# Designing a minibinder for a divergent AAA domain protein

The target is a divergent AAA domain protein from Segatella copri, or possibly one domain of it. Its site combines helix, strand and loop residues, both charged and nonpolar. All structures and binding effects here are model predictions, so experiments could tell a different story.

Target sequence: MDIKKYIGETTEYDKKQEVERRKVKSWLKSVSAFANGTGGCLIFGIADNDTVVGLEDAKGDSEFISQKIKERIDPLPQTLIKIEDIDGKEVLLLHVLAGDDTPYYYIGDGMLETYVRIGNESVVAEATEHK

Starting binder: SEEERRRRERREYERMKEKLERLREENREDREEYERELEEAQRMLEEGEDSPEDREALREAQAELSELLADLEQERVAFTLWIREMERRIAEVQ

Predicted complex (target, then binder):
């Protein structure tokens, strides 16, 4: 699969096989990182080797993603969700725009953590107790 | 102006407090769900003579649920303390 065809040649991205519903930090950290940087796209339904796996309930996943961003990311980033049919399977593209109100924090268990992109990974740039 | 700064700070603390209260409620709901799942897994282990593979899968699920519950407990304590700190800061800002 040529990911760049769906998201653009210069768009940073992360691949996820599924929308993690229990350990949500695993993908929310990239929402923070993309908003703090130049934007990017989280692609759900694709394996690490670019095999399209698809999502069982892309619409439900879209609703869940929107709710978790509102709950866990502060301030609220601008996002756009698209569900694409690729190879007969649904793939969810979560576009996160570069934010105007940096830093964008993930609200953890007593910590506000801000993330940045380093290479293809979203890494903590700062963690602070209580804002 | 000083008054505008105080009002902005109070609104920020109130917004964060509201988010934390919602997160604490979601934490409670998740905890109840995982506790129910953990109890179900234990019941299945006690009732059945499942294959060794099925029993191993149940034990692995229990271990994962126990880890998730421990994480949720840490969150619950943190959110409770954080909410109290926001309340304190709101009271300080006139």
């Amino acid at each position: 699969m040529d990911i760049k065809k769906y998201i653009g040649e210069t768009t940073e991205y992360d691949k996820k096989q599924e929308v993690e519903r229990r350990k949500v930090k695993s993908w929310l950290k990239s929402v923070s990182a993309f908003a703090n940087g130049t934007g990017g796209c989280l692609i759900f339904g694709i394996a690490d080797n670019d095999t399209v796996v698809g999502l069982e309930d892309a619409k439900g996943d879209s609703e869940f993603i929107s709710q978790k961003i509102k709950e866990r990311i502060d301030p609220l980033p601008q996002t756009l969700i698209k569900i694409e049919d690729i190879d007969g399977k649904e793939v969810l593209l979560l576009h996160v725009l570069a934010g105007d109100d940096t830093p964008y924090y993930y609200i953890g268990d007593g910590m506000l953590e801000t993330y940045v992109r380093i290479g293809n990974e979203s890494v903590v740039a700062e963690a602070t107790e209580h804002k | 102006s000083e008054e505008e700064r105080r009002r902005r700070e109070r609104r920020e603390y109130e917004r964060m407090k509201e988010k934390l209260e919602r997160l604490r409620e979601e934490n409670r709901e998740d905890r109840e769900e995982y506790e129910r799942e953990l109890e179900e897994a234990q019941r299945m282990l006690e009732e059945g003579e499942d294959s060794p593979e099925d029993r191993e899968a149940l034990r692995e699920a229990q271990a994962e649920l126990s880890e998730l519950l421990a994480d949720l407990e840490q969150e619950r304590v943190a959110f409770t303390l954080w909410i109290r700190e926001m309340e304190r800061r709101i009271a300080e800002v006139q």

The 94-residue starting design has no reliable docked position and is the first running best. Each variant is built on the running best and compared with it. Mutations are always in the binder.

## 1. Glu33Gln and Glu37Met

What do Glu33Gln and Glu37Met do to binding?

They weaken predicted binding and are discarded. Both remove negative charge from the binder's first helix, but neither design docks reliably, so no contact explains the decline.

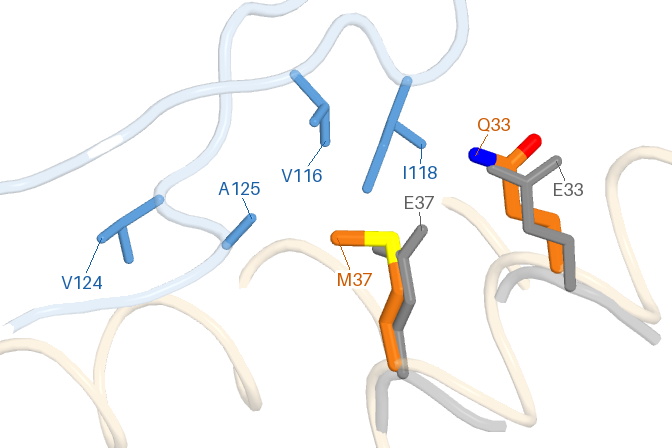
Glu33Gln and Glu37Met near target Val116, Ile118, Val124 and Ala125, with old side chains gray, new ones orange and target residues blue. The close-ups each come from a single predicted structure, whose polar contacts are dashed; some don't hold up in repeat predictions, and the text doesn't count them.

## 2. Leu23Tyr and Glu37Thr

Would dropping the Leu23Tyr, Glu37Thr variant mean missing a better binder?

No, drop it; predicted binding declines. The first helix gains an aromatic ring and loses an acid, and its placement remains uncertain.

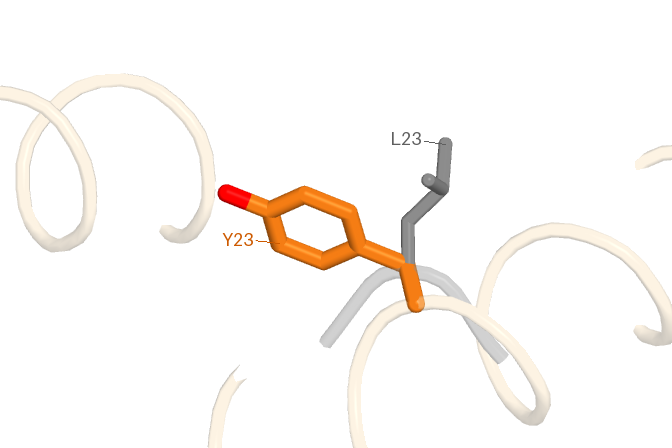
Leu23Tyr, with no target residue close enough to draw.

## 3. Glu26Leu and Glu67Arg

Does the Glu26Leu, Glu67Arg variant lose affinity?

Yes, modelled affinity falls. Each helix gives up an acid, making the binder more positive, but without dependable docking the cause is unclear.

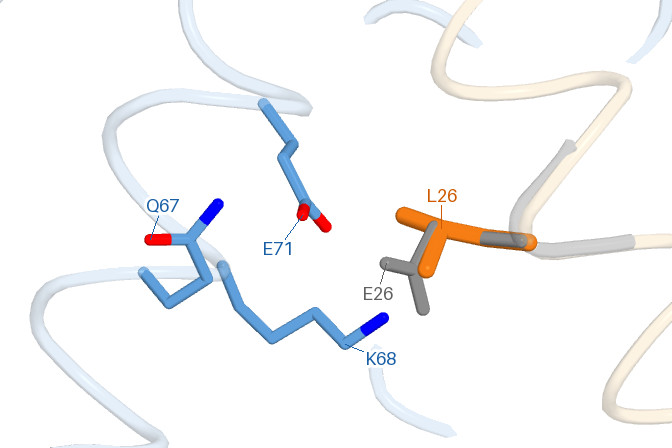
Glu26Leu with target Gln67, Lys68 and Glu71.

## 4. Glu49Arg

Judge the Glu49Arg variant: does binding drop?

No, it holds about steady in the prediction. Reversing a charge in the loop between the helices leaves the docking unresolved, and the running best stands.

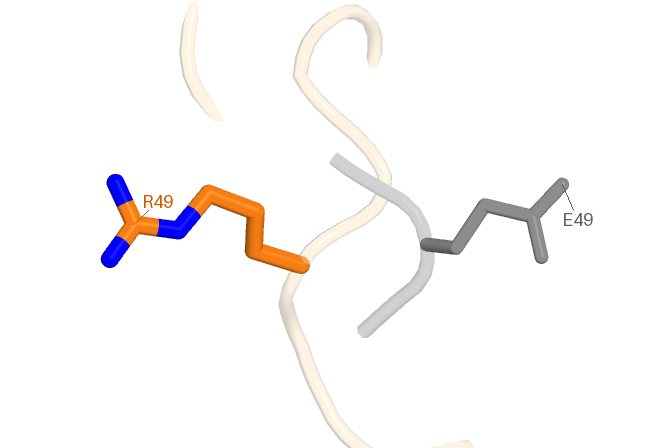
Glu49Arg, with no target residue within drawing range.

## 5. Leu23Tyr and Glu67Tyr

What do Leu23Tyr and Glu67Tyr do to binding?

They weaken computed binding. Tyrosine can both pack and hydrogen-bond, yet placing one on each helix yields no trustworthy interface.

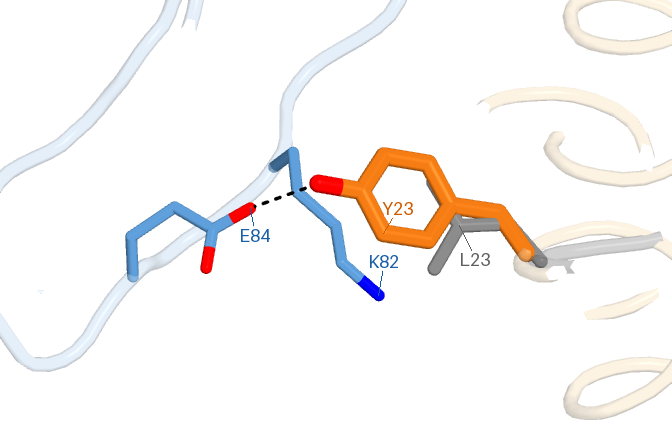
Leu23Tyr with target Lys82 and Glu84.

## 6. Met16Tyr and Glu67Gln

Would passing over Met16Tyr with Glu67Gln cost us a better binder?

No; binding is expected to decline. The first helix trades a flexible side chain for a ring and the second loses a charge, with no reliable contacts to show which matters.

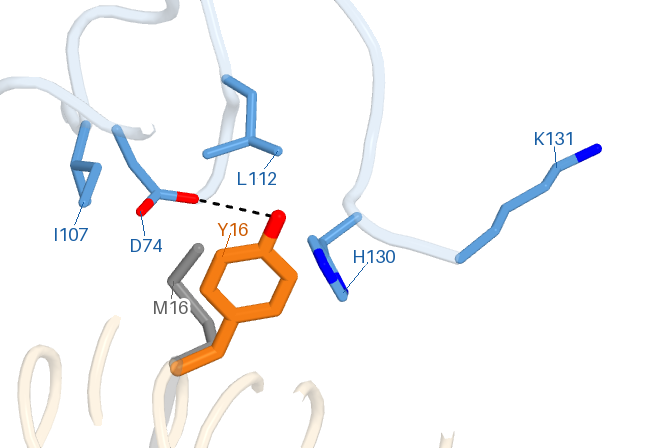
Met16Tyr with target Asp74, Ile107, Leu112, His130 and Lys131.

## 7. Leu23Trp and Phe79Tyr

Does the Leu23Trp, Phe79Tyr variant lose affinity?

No, predicted affinity is roughly preserved. Contacts now emerge: Trp23 on the first helix rests against target Leu80 and Lys82, and Tyr79 on the second against Leu80. This packing brings no clear gain, so the starting design stays.

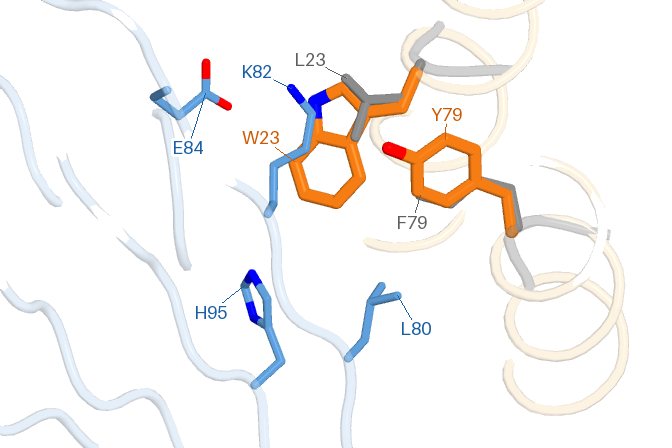
Leu23Trp and Phe79Tyr with target Leu80, Lys82, Glu84 and His95.

## 8. Met16Arg

Judge the Met16Arg variant: does binding drop?

Yes, it drops in the model. A positive charge replaces a nonpolar side chain on the first helix, but uncertain docking leaves the loss unexplained.

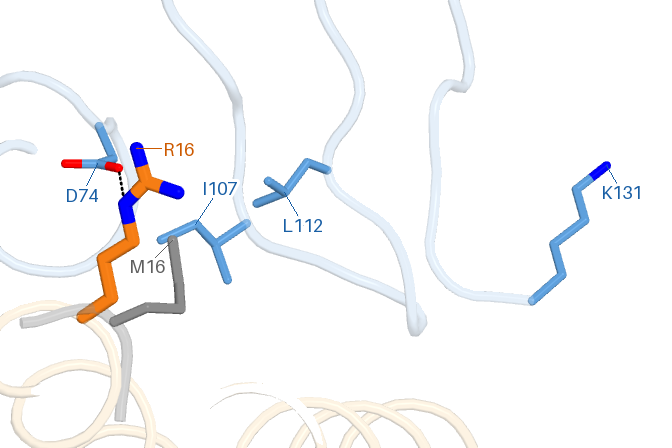
Met16Arg with target Asp74, Ile107, Leu112 and Lys131.

## 9. Glu75Asn and Ala78Asn

What do Glu75Asn and Ala78Asn do to binding?

They greatly strengthen predicted binding, and this variant becomes the running best. The previously unplaced second helix now settles against a target loop. Asn75 touches and hydrogen-bonds to target Asp109, while Asn78 bonds to that residue's backbone and packs against Gly110 and Met111.

Neutral amides plausibly suit this acidic loop, which Glu75 could repel and the side chain of Ala78 could not hydrogen-bond to. The mutations arrive together, so they share the credit.

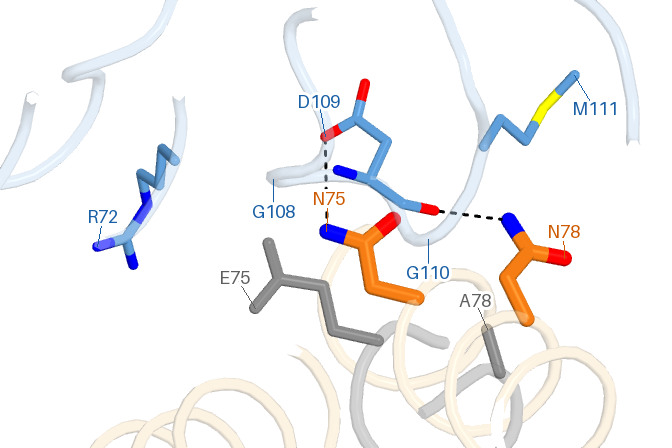
Glu75Asn and Ala78Asn with target Arg72, Gly108, Asp109, Gly110 and Met111.

## 10. Glu37Arg

Would dropping Glu37Arg mean missing a better binder?

No, drop it; predicted binding declines sharply. Glu37 on the first helix forms a salt bridge with target Arg22. Arginine would turn that attraction into repulsion, which probably explains why the variant no longer docks reliably.

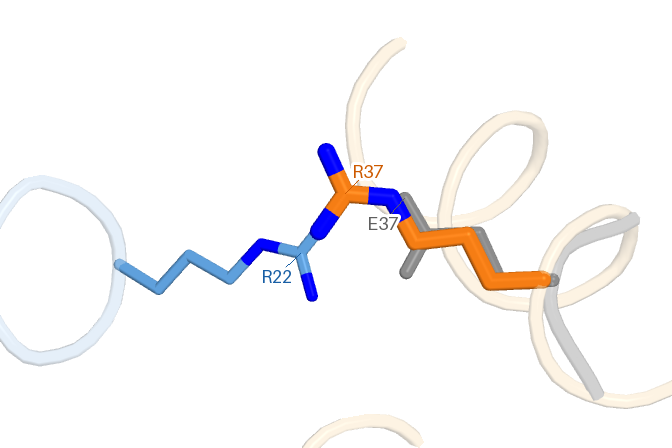
Glu37Arg with target Arg22.

## 11. Glu26Arg

Does the Glu26Arg variant lose affinity?

Yes, much of the modelled affinity is lost, along with any dependable placement. Glu26 on the first helix makes salt bridges to target Lys68 and Arg72, despite lying near the like-charged Glu71. The basic neighbors appear to dominate, favoring an acid here.

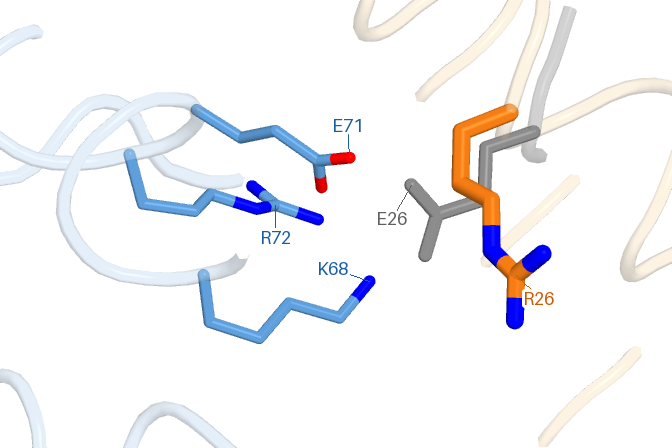
Glu26Arg with target Lys68, Glu71 and Arg72.

## 12. Leu23Ala

Judge the Leu23Ala variant: does binding drop?

No, computed binding holds about steady, and the running best is unchanged. Leu23 lies against target Arg72 and Ile107, which alanine only grazes. Binder Lys19 shifts from target Ile107 to Asp74, while binder Leu20 picks up Ile107, perhaps compensating.

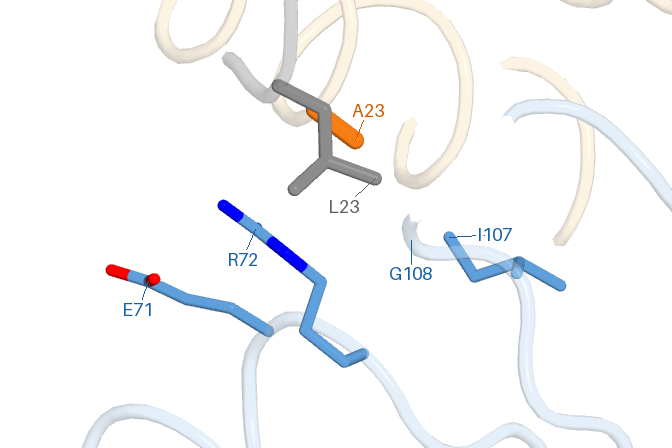
Leu23Ala with target Glu71, Arg72, Ile107 and Gly108.

## 13. Leu81Arg

What does Leu81Arg do to binding?

It strengthens predicted binding and joins the asparagines in a new running best. Leu81 on the second helix has no lasting target contact, whereas the longer, positive arginine forms a salt bridge with target Glu129. That pairing probably helps seat the helix: binder Trp82 gains packing with target Ile107 and Met111, and binder Glu85 with His130, although binder Lys19 leaves Ile107.

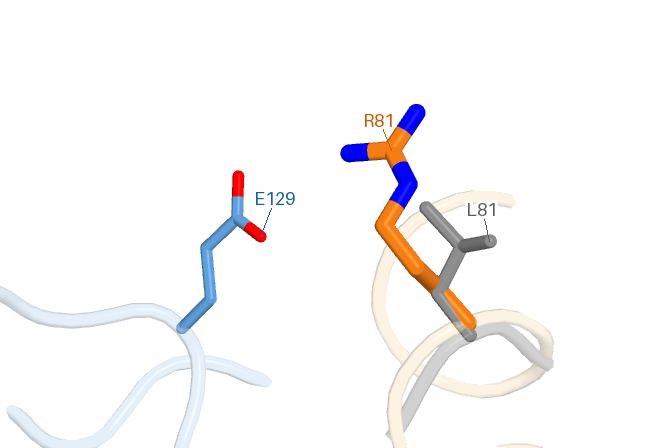
Leu81Arg with target Glu129.

## 14. Arg22Ala

Would leaving out Arg22Ala cost us a better binder?

No; expected binding declines. The binder's own Arg22, on the first helix, makes no consistent target contact, and neither does alanine. Binder Lys19 and Trp82 even gain packing with target Ile107 and Glu129, respectively, so the contacts do not explain the loss.

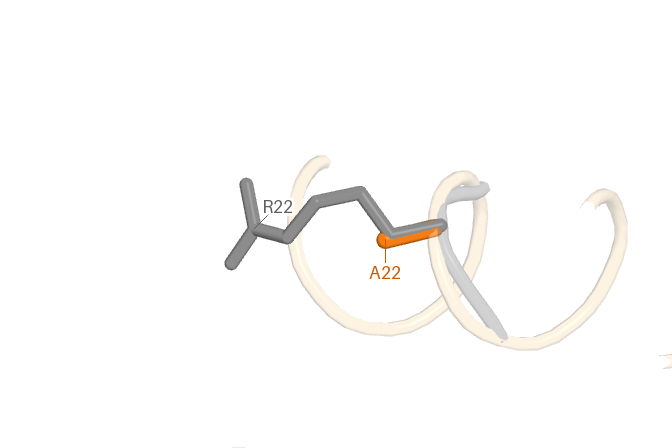
Binder mutation Arg22Ala, with no target residue near enough to show.

## 15. Met16Leu and Glu37Ala

Does the Met16Leu, Glu37Ala variant lose affinity?

Yes, predicted affinity falls steeply. Leu16 keeps methionine's contact with target Asp74 and adds Ile107 and Leu112. Ala37, however, loses the salt bridge to target Arg22, and binder Glu33 and Tyr34 also let go of that arginine. Binder Asn75 loses its hydrogen bond to target Asp109. These losses likely outweigh the added packing, though neither mutation is tested alone.

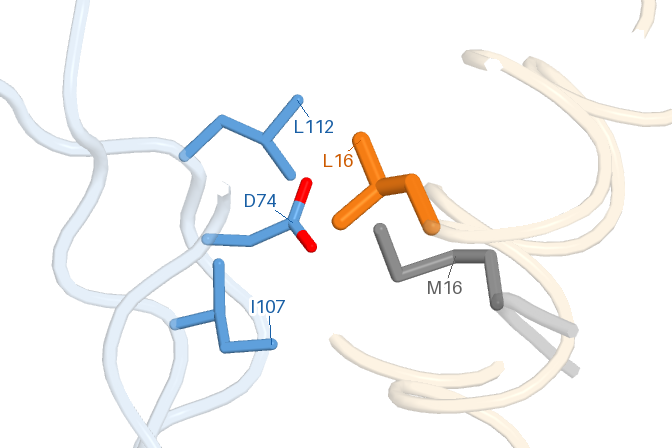
Met16Leu with target Asp74, Ile107 and Leu112.

## 16. Trp82Ala and Arg89Ile

Judge the Trp82Ala, Arg89Ile variant: does binding drop?

No, it holds roughly steady in the model, and the running best stays. On the second helix, Trp82 covers target Ile107, Gly110, Met111, Leu112 and His130, while alanine merely brushes Gly110 and Glu129. Arg89 hydrogen-bonds to target His130 and the Lys131 backbone; isoleucine just leans on His130. Binder Asn75 also loses its hydrogen bond.

New packing by binder Met16 and Lys19 on target Ile107, and by binder Arg81 on Glu129, may compensate, but the contacts do not fully explain this tolerance.

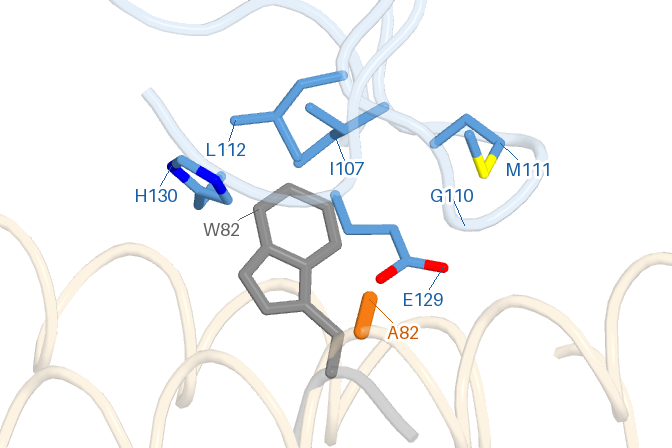
Trp82Ala with target Ile107, Gly110, Met111, Leu112, Glu129 and His130.

## 17. Glu37Leu and Asn75Asp

What do Glu37Leu and Asn75Asp do to binding?

They greatly weaken predicted binding and are discarded. Leu37 loses the salt bridge to target Arg22. Asp75 still touches target Asp109, but puts acid beside acid and loses the hydrogen bond. The binder shifts, breaking the salt bridges of its Glu33 and Arg81 and pulling its Trp82 off target Ile107. Either mutation could be responsible.

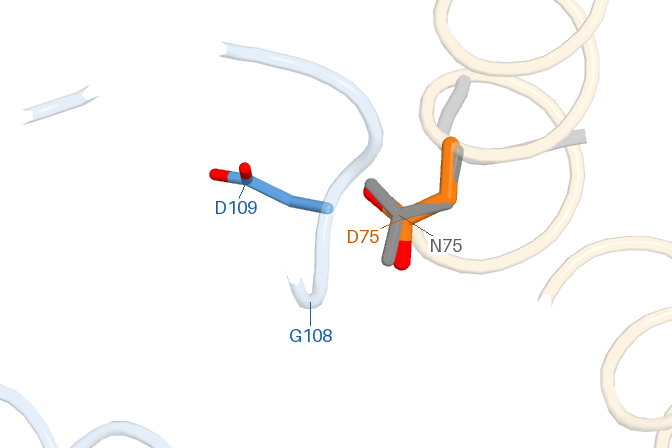
Asn75Asp with target Gly108 and Asp109.

## The overall best design

Variant 13 carries Glu75Asn, Ala78Asn and Leu81Arg. It is predicted to bind far better than the start, with a confidently modelled interface.

Final binder: SEEERRRRERREYERMKEKLERLREENREDREEYERELEEAQRMLEEGEDSPEDREALREAQAELSELLADLEQNRVNFTRWIREMERRIAEVQ

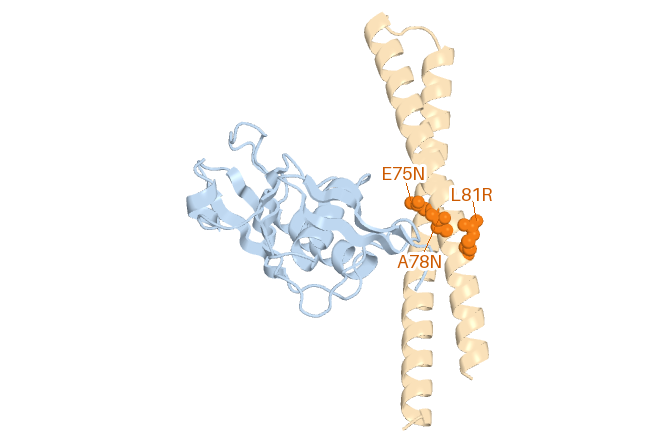
The final complex, with the target pale blue, the binder pale orange and side chains that differ from the start as orange spheres.

## What this target wants

On the binder's first helix, the predictions favor acids: Glu26 facing target Lys68 and Arg72, and Glu33 and Glu37 facing target Arg22. On the second, they favor neutral hydrogen-bonding side chains, Asn75 and Asn78, at the target's Asp109 loop, and a long positive one, Arg81, opposite Glu129.

Around these, binder Lys19 pairs with target Asp74, binder Met16 rests on that same acid, and binder Phe79 lies along target Gly108 to Gly110. Binder Leu23, Trp82 and Arg89 also touch the target but appear replaceable, the latter two tested only together.

The predictions argue against arginine at binder position 26 or 37, and against alanine at binder position 22. On evidence from paired mutations, they also discourage a nonpolar residue at 37 and an acid at 75.